# Reshaping a minibinder for the LexA repressor

The target is LexA from Candidatus Atelocyanobacterium thalassa, a repressor of the bacterial SOS response to DNA damage.

Target sequence: MELLTSAQQELYDWLVQYINENQYAPSIRQMMIAMNLRSPAPVQSRLERLRNKGYITWTEGKARTIRILNSEPKGIPIIGTIEADGIIKLFDGIKYRVDFCYLSYVENAWGLVVSDKITNNDSIIANDIAIMRPFEENEILKKDQVIAAKIEKHEIILKRYSRWGNMAMLKSINSDYQLLKIEPNQLKIEGVLIGIWKKL

The starting design is a 78-residue minibinder: NRTLRRLRRLARRLRRRARREGDDEAVAAYTRALRKLRRLEDRINNNTDPNVEYAVFVWEVDGLPIVVQPVVRRRRRR

Here is the predicted structure of the unmutated complex.
Amino acid sequence: MELLTSAQQELYDWLVQYINENQYAPSIRQMMIAMNLRSPAPVQSRLERLRNKGYITWTEGKARTIRILNSEPKGIPIIGTIEADGIIKLFDGIKYRVDFCYLSYVENAWGLVVSDKITNNDSIIANDIAIMRPFEENEILKKDQVIAAKIEKHEIILKRYSRWGNMAMLKSINSDYQLLKIEPNQLKIEGVLIGIWKKL
Amino acid sequence: NRTLRRLRRLARRLRRRARREGDDEAVAAYTRALRKLRRLEDRINNNTDPNVEYAVFVWEVDGLPIVVQPVVRRRRRR
Repeated sequence: MELLTSAQQELYDWLVQYINENQYAPSIRQMMIAMNLRSPAPVQSRLERLRNKGYITWTEGKARTIRILNSEPKGIPIIGTIEADGIIKLFDGIKYRVDFCYLSYVENAWGLVVSDKITNNDSIIANDIAIMRPFEENEILKKDQVIAAKIEKHEIILKRYSRWGNMAMLKSINSDYQLLKIEPNQLKIEGVLIGIWKKL
Repeated sequence: NRTLRRLRRLARRLRRRARREGDDEAVAAYTRALRKLRRLEDRINNNTDPNVEYAVFVWEVDGLPIVVQPVVRRRRRR
């Protein structure tokens, strides 16, 4: 792909961010203001060069139709549900994606929908979306971070993690009365919870 | 709003626990969360624009349970 000039890169980066945030293309005037330009001509020139270099396209004669050609799929993939007792049930692949605009910087995030089988939970209720990130190699988790835990051949379950000596301590996300001590080699961490999205 | 009431109840309960344990940092964090929820509720109650959606993102950061991020965004025009 052909390299962009500084001016072209600036407009391209802004376009990508704008379209990701708003889910529609900007007007010429909005691009003028964002680039601190006094007329449409330099915006139009930069757009044409971006198009010719294969970064964007648009529909002639229709306003606000700019599309990013090499953009990654937008949004955090929703790949499963959280069922009773924190058990994770995965879909067969990605069911859909949700754009949580300010979370777009979290690499490889994935999401789980809380099912209506979660009952009497103080912090997680039906239709909330749990946002997970990958567990990173050599990462040291903080006390009580919530993880997607895979223990041997059992189902993946959300658990609160802590250390006890050289052992992992796992607690239910809904109750502290079930403590499971296991050796770290018996535990595979499939993800780390970064937050819960709650529509109001 | 049911979700806001649940979040306020949760934050108050966790703040009482943090006070009993002497965890001043957690007490401050939950107090900030409650202020953010109150301000968000006021914005929702005063809003007349049907194209504005409200949400909240709730996470644990640096060992402090429940950090609240109010989210306000516009729907796509139809």

The site centers on the target's strand from L193 to K199 and the following residue, L200. Around it lie Y102 and L103, a loop from D122 to I125, and the stretch from K142 to V146. The binder lays its first strand alongside the target's, pairing backbone to backbone, while its two helices and second strand cover the flanks.

The structures and effects on binding described here are a model's informed estimates, and none is measured. Each trial is compared with the template, meaning the best design up to that point. Substitutions are always in the binder.

1. What does R13Q do in the first helix? The predicted effect is neutral, and the template stays. R13 forms a salt bridge with the target's D122, whereas glutamine finds no lasting partner. A new salt bridge appears between the binder's E53 and the target's K199, so either the old one matters little or the new one compensates.

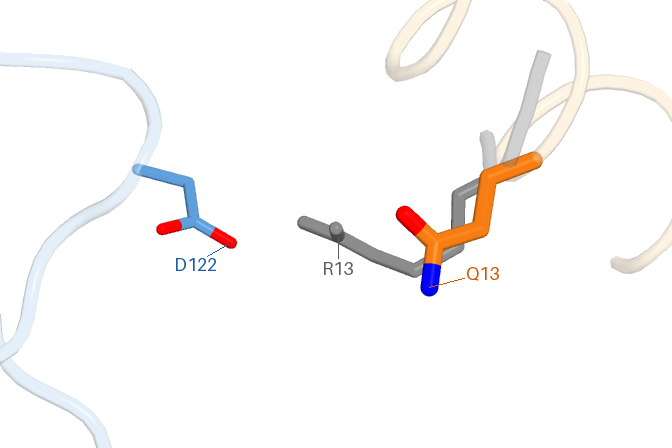
R13Q beside the target's D122, with the old side chain gray, the new one orange and target residues blue. Here and below, any dashes link polar atoms that lie close in one sampled model; the text follows the consensus of the predictions, so the two can differ.

2. How does I44V fare in the second helix? The calculation sees little difference, so I44 is kept. Isoleucine rests against the target's L200, which the shorter valine only grazes, and the binder's E60 gains a backbone hydrogen bond with the target's I194. Close packing from position 44 seems dispensable.

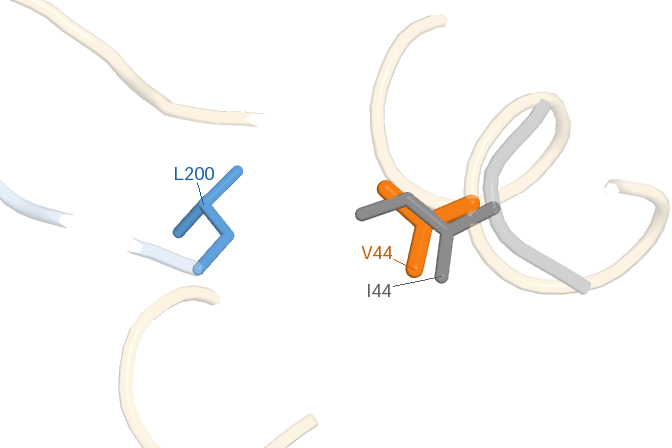
I44V with the target's L200.

3. What happens with D62G, in the loop after the first strand? It brings a predicted gain and becomes the template. Aspartate's salt bridge with the target's K142 goes, and glycine merely brushes K142, K143 and Q145. Nearby, however, the binder's W59 now packs against the target's L103, and E60 meets L193 and forms a backbone hydrogen bond with I194. Glycine allows backbone angles that other residues resist, which may let the strand settle against the target.

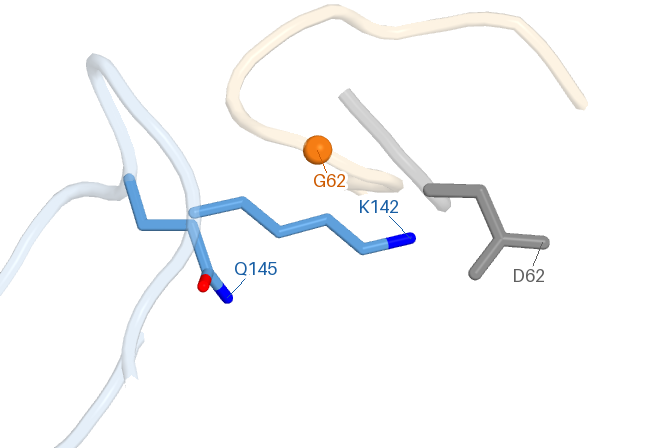
D62G with the target's K142 and Q145.

4. Does Q69M, in the second strand, change the picture? It is disfavored by the calculation. Glutamine lies against the target's Y102, but methionine hardly reaches it, and the binder's W59 loses its contact with L103. A more hydrophobic side chain apparently offers little unless it sits against its partner.

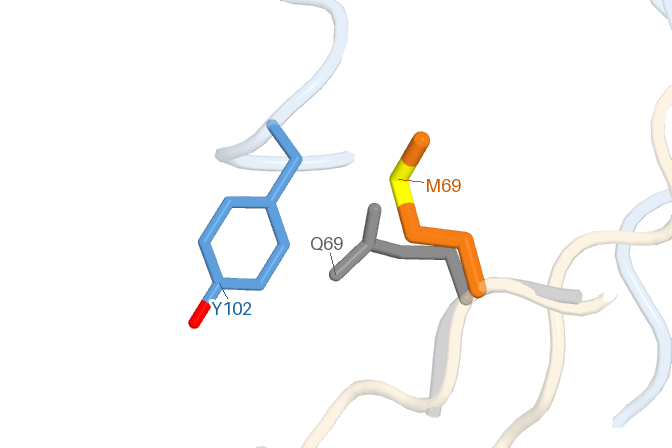
Q69M with the target's Y102.

5. What comes of N1D, L7I and L10Y, at the N-terminus and in the first helix? The result is a large predicted loss. In the template, N1 skims the target's L200, L7 packs against K198 and L10 against S123. The variant cannot be placed reliably on the target. A branched isoleucine or bulky tyrosine might disturb the helix face, but the individual effects cannot be separated.

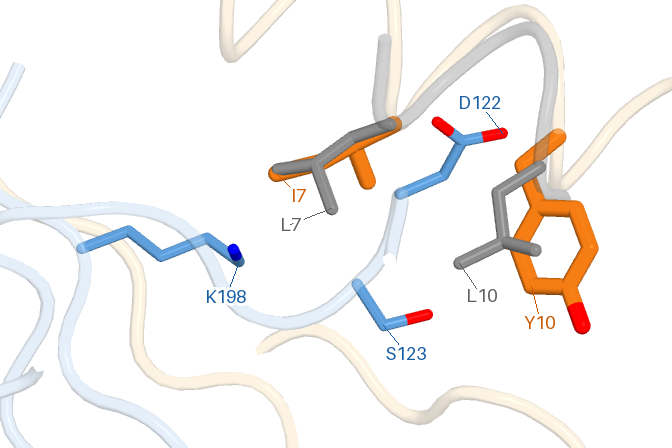
L10Y and L7I with the target's D122, S123 and K198.

6. How does A55L play out in the first strand? The predicted effect is negative. Alanine sits against the target's W197, and leucine keeps that contact while also reaching K199. Farther along, the binder's W59 comes away from L103. The extra bulk may shift the paired strands, costing more than the added contact returns.

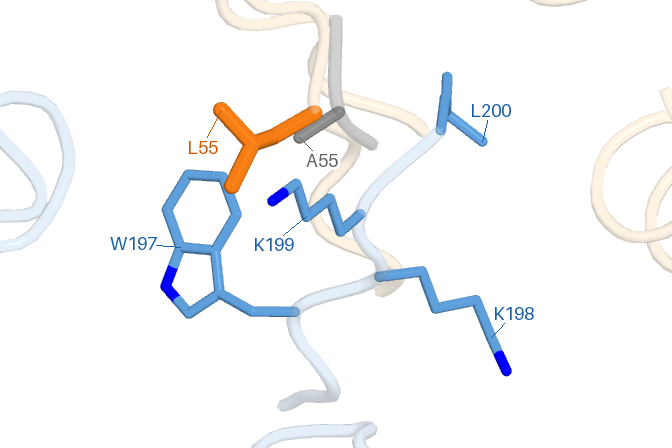
A55L with the target's W197, K198, K199 and L200.

7. What about E53D and A55T in the first strand, with P70E in the second? The calculation disfavors the set. Shortening E53 removes its faint contact with the target's K199, threonine at 55 touches both W197 and K199, and position 70 remains at the fringe of Y102. Threonine's reach resembles leucine's, hinting at crowding, though either other substitution could be responsible.

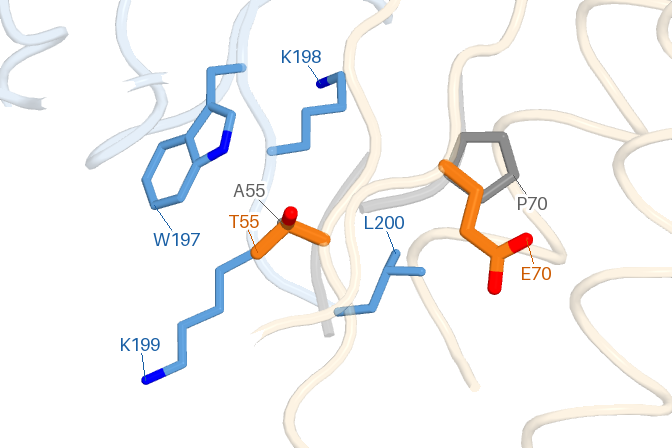
A55T and P70E with the target's W197, K198, K199 and L200.

8. Where do L10S, L40Y and A55E lead? The predicted effect is strongly negative. The original residues, one in each helix and one in the first strand, pack against the target's S123, L200 and W197, respectively. With polar groups at all three, no dependable binding arrangement emerges. Losing so much nonpolar packing at once is a plausible cause.

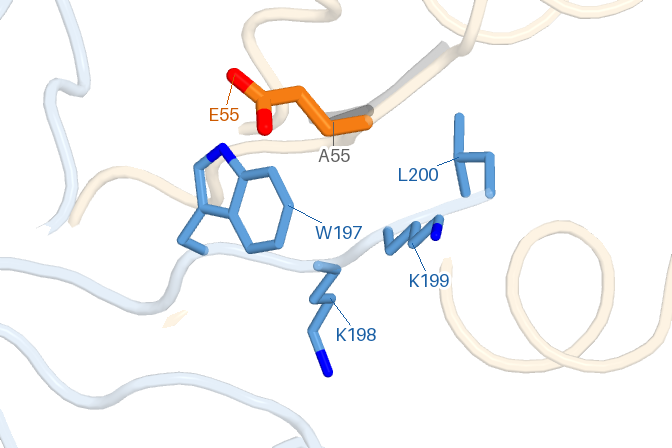
A55E, with the variant laid onto the earlier design's pose, near the target's W197, K198, K199 and L200.

9. What is the effect of R6E with R13Y in the first helix? The pair gives a predicted loss. R6 lies against the target's I125, which glutamate scarcely touches, and tyrosine gives up the salt bridge with D122 without finding another partner. Since R13Q is tolerated, the missing bridge alone seems an unlikely explanation. The charge reversal near an acidic loop, or tyrosine's bulk, may contribute.

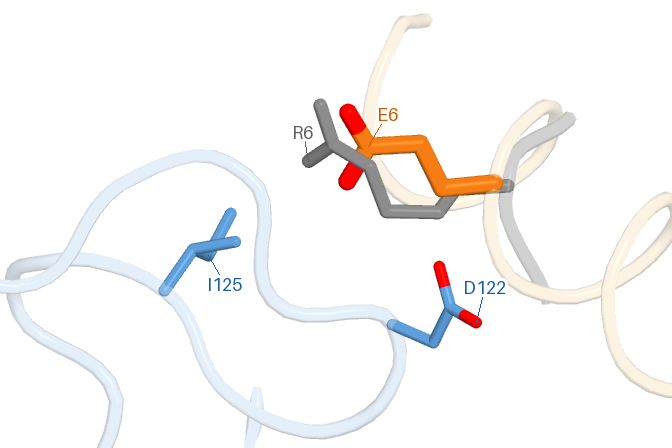
R6E with the target's D122 and I125.

10. How does the first strand respond to F57L? The substitution is disfavored by the calculation. Phenylalanine fills a largely hydrophobic patch formed by the target's L103, I131, G195, I196 and W197. Leucine retains only L103 and W197, and the binder's E60 also loses L193. The broad aromatic ring probably covers this patch in a way leucine cannot.

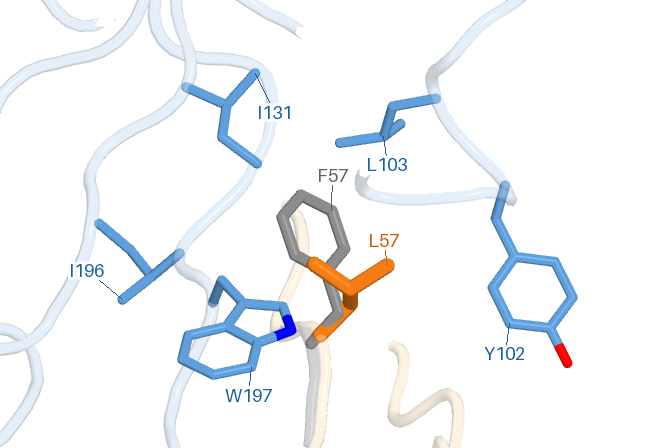
F57L, with the old binder laid onto the new pose, among the target's Y102, L103, I131, I196 and W197.

11. What follows from E53K and F57Y in the first strand, plus G62A in the loop? A steep loss is predicted, and the variant's position on the target is uncertain. Lysine brings positive charge near the target's K199, tyrosine adds a hydroxyl to the ring occupying the hydrophobic patch, and alanine restricts the loop beside K142. Each could hurt, but none is tested alone.

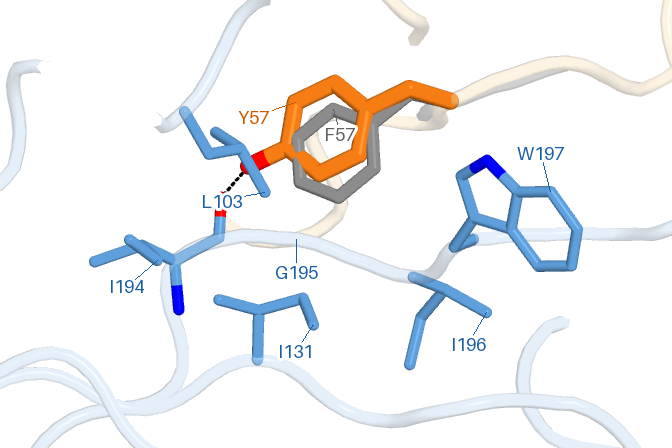
F57Y with the target's L103, I131, I194, G195, I196 and W197.

12. How do L7I in the first helix and Y54L and W59Y in the first strand work together? The calculation strongly disfavors them and finds no trustworthy pose. In the template, L7 meets the target's K198, Y54 packs and pairs backbones with L200, and W59 rests on L103. Shrinking both aromatic residues may loosen the strand, although L7I is also shared with trial 5.

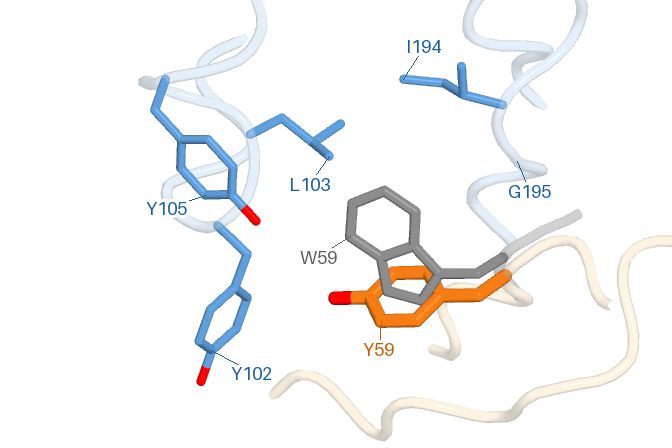
W59Y, with the variant laid onto the earlier design's pose, near the target's Y102, L103, Y105, I194 and G195.

13. What do N1Q at the N-terminus and A55S and E60W in the first strand do? The predicted effect is positive, and all three enter the template. Q1 makes no persistent contact. Serine, still small, keeps alanine's packing against the target's W197 and adds a hydrogen bond to it. Where E60 packs against L193 and I194, tryptophan spreads across S123, I124, L193, G195 and I196, preserving the backbone bond to I194. Both strand substitutions look useful, but their shares of the gain are unknown.

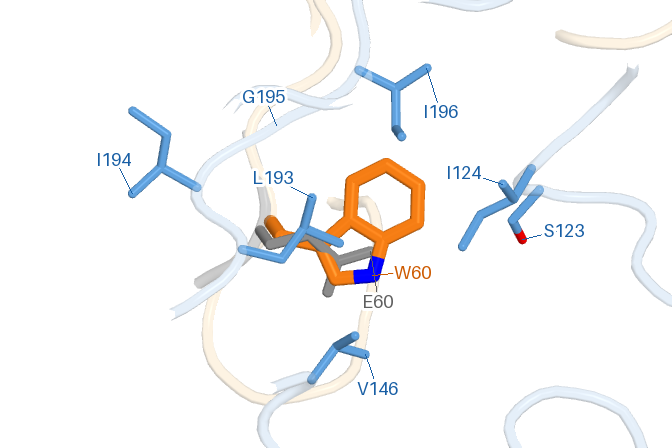
E60W with the target's S123, I124, V146, L193, I194, G195 and I196.

14. What results from G63I in the loop and R73A in the second strand? The combination is a predicted loss. G63 lightly touches the target's K143, D144 and Q145, while isoleucine grazes only K143. Alanine drops R73's faint contacts with D99 and W197, and the binder's W60 trades G195 for V146. These small shifts explain little, though a branched residue may suit the loop poorly.

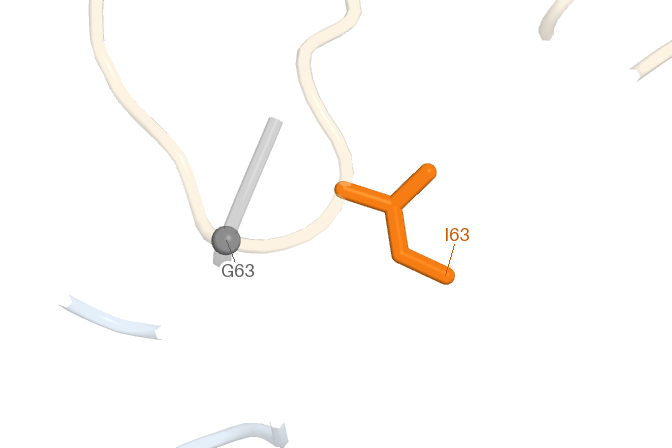
G63I, with the old binder laid onto the new pose and no target residue close enough to be drawn.

15. How does L7I fare alongside W59F in the first strand and G62R in the loop? The predicted effect is sharply negative. I7 still meets the target's K198 and F59 still meets L103, but the binder's L4 loses L200. Arginine only skims K142, K143 and D144, bringing positive charge toward the lysines. The contacts hardly account for so large a drop. Every variant carrying L7I fares very poorly, which makes it suspect, but it never appears alone.

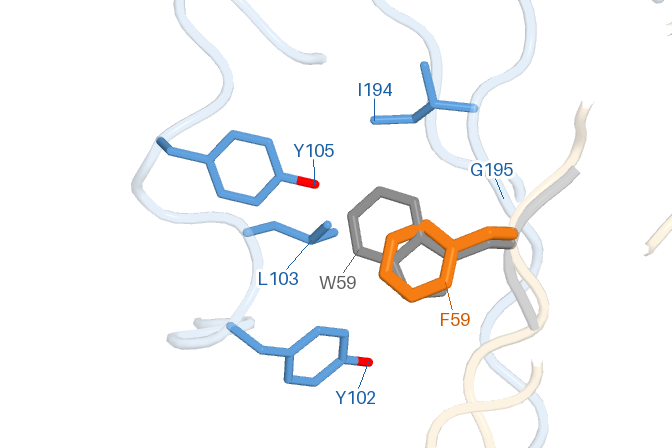
W59F with the target's Y102, L103, Y105, I194 and G195.

16. What do V67D and V71I bring to the second strand? The calculation favors the pair, which joins the template. Position 67 has no stable target contact either way, and isoleucine at 71 keeps the target's Y102 but loses F100. The binder's L10 also loses D122. The new contacts lie around the loop, where V61 packs against the target's K142 and the backbones of G62 and G63 hydrogen-bond to Q145 and D144. The benefit may therefore be indirect, through a repositioned loop.

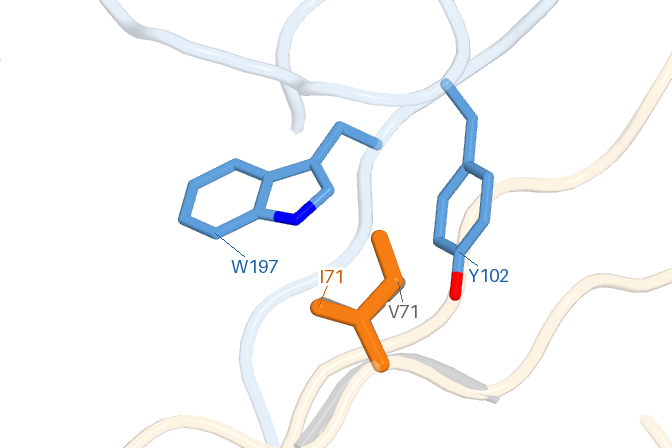
V71I, with the old binder laid onto the new pose, beside the target's Y102 and W197.

17. What happens with T3I and L40F in the helices and V61S in the first strand? They yield a predicted gain and are carried forward. I3 packs against the target's K198 and L200 as threonine does, and F40 takes over leucine's contact with L200. Serine replaces valine's packing against K142 with a hydrogen bond. More nonpolar surface around L200 and a polar partner for lysine both make chemical sense, though neither is isolated.

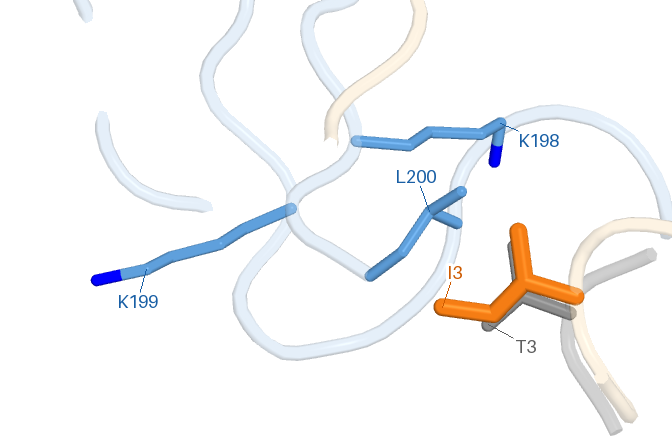
T3I with the target's K198, K199 and L200.

The best design overall comes from trial 17 and carries N1Q, T3I, L40F, A55S, E60W, V61S, D62G, V67D and V71I. The calculation favors it by a wide margin over the start and models its interface with confidence.

Final sequence: QRILRRLRRLARRLRRRARREGDDEAVAAYTRALRKLRRFEDRINNNTDPNVEYSVFVWWSGGLPIDVQPIVRRRRRR

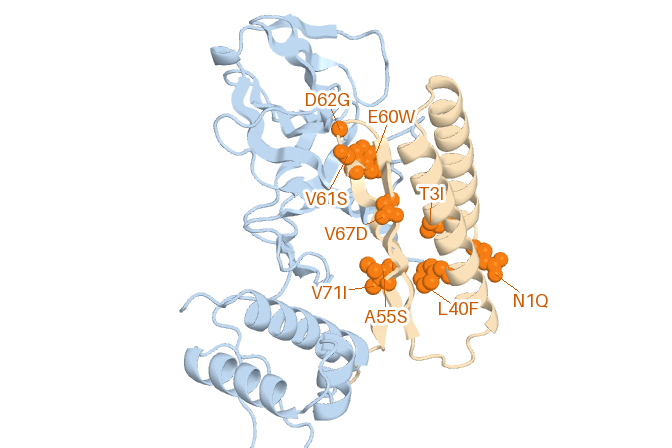
The whole final complex, with the target pale blue, the binder pale orange and side chains that differ from the start as orange spheres.

For this target, the predictions favor a binder strand whose backbone at positions 54, 56, 58 and 60 pairs with the target's L200, K198, I196 and I194. Phenylalanine at 57 covers the hydrophobic patch, flanked in the best design by tryptophans at 59, against L103, and 60, reaching I124 and L193. Position 55 appears to need a small residue beside W197. Hydrophobic side chains at 3, 4, 7 and 40 enclose the target's K198 and L200, while Q69 rests against Y102. At the strand's other end, serine at 61 and glycines at 62 and 63 hydrogen-bond to the target's K142 to V146 stretch.

The predictions argue against leucine at 55 or 57 and methionine at 69. With less certainty, since these changes come only in combinations, they also discourage replacing L7, shrinking W59 or adding side chains at 62 and 63. Salt bridges from positions 13 and 62 appear less important than a closely seated strand with well-fitted side chains.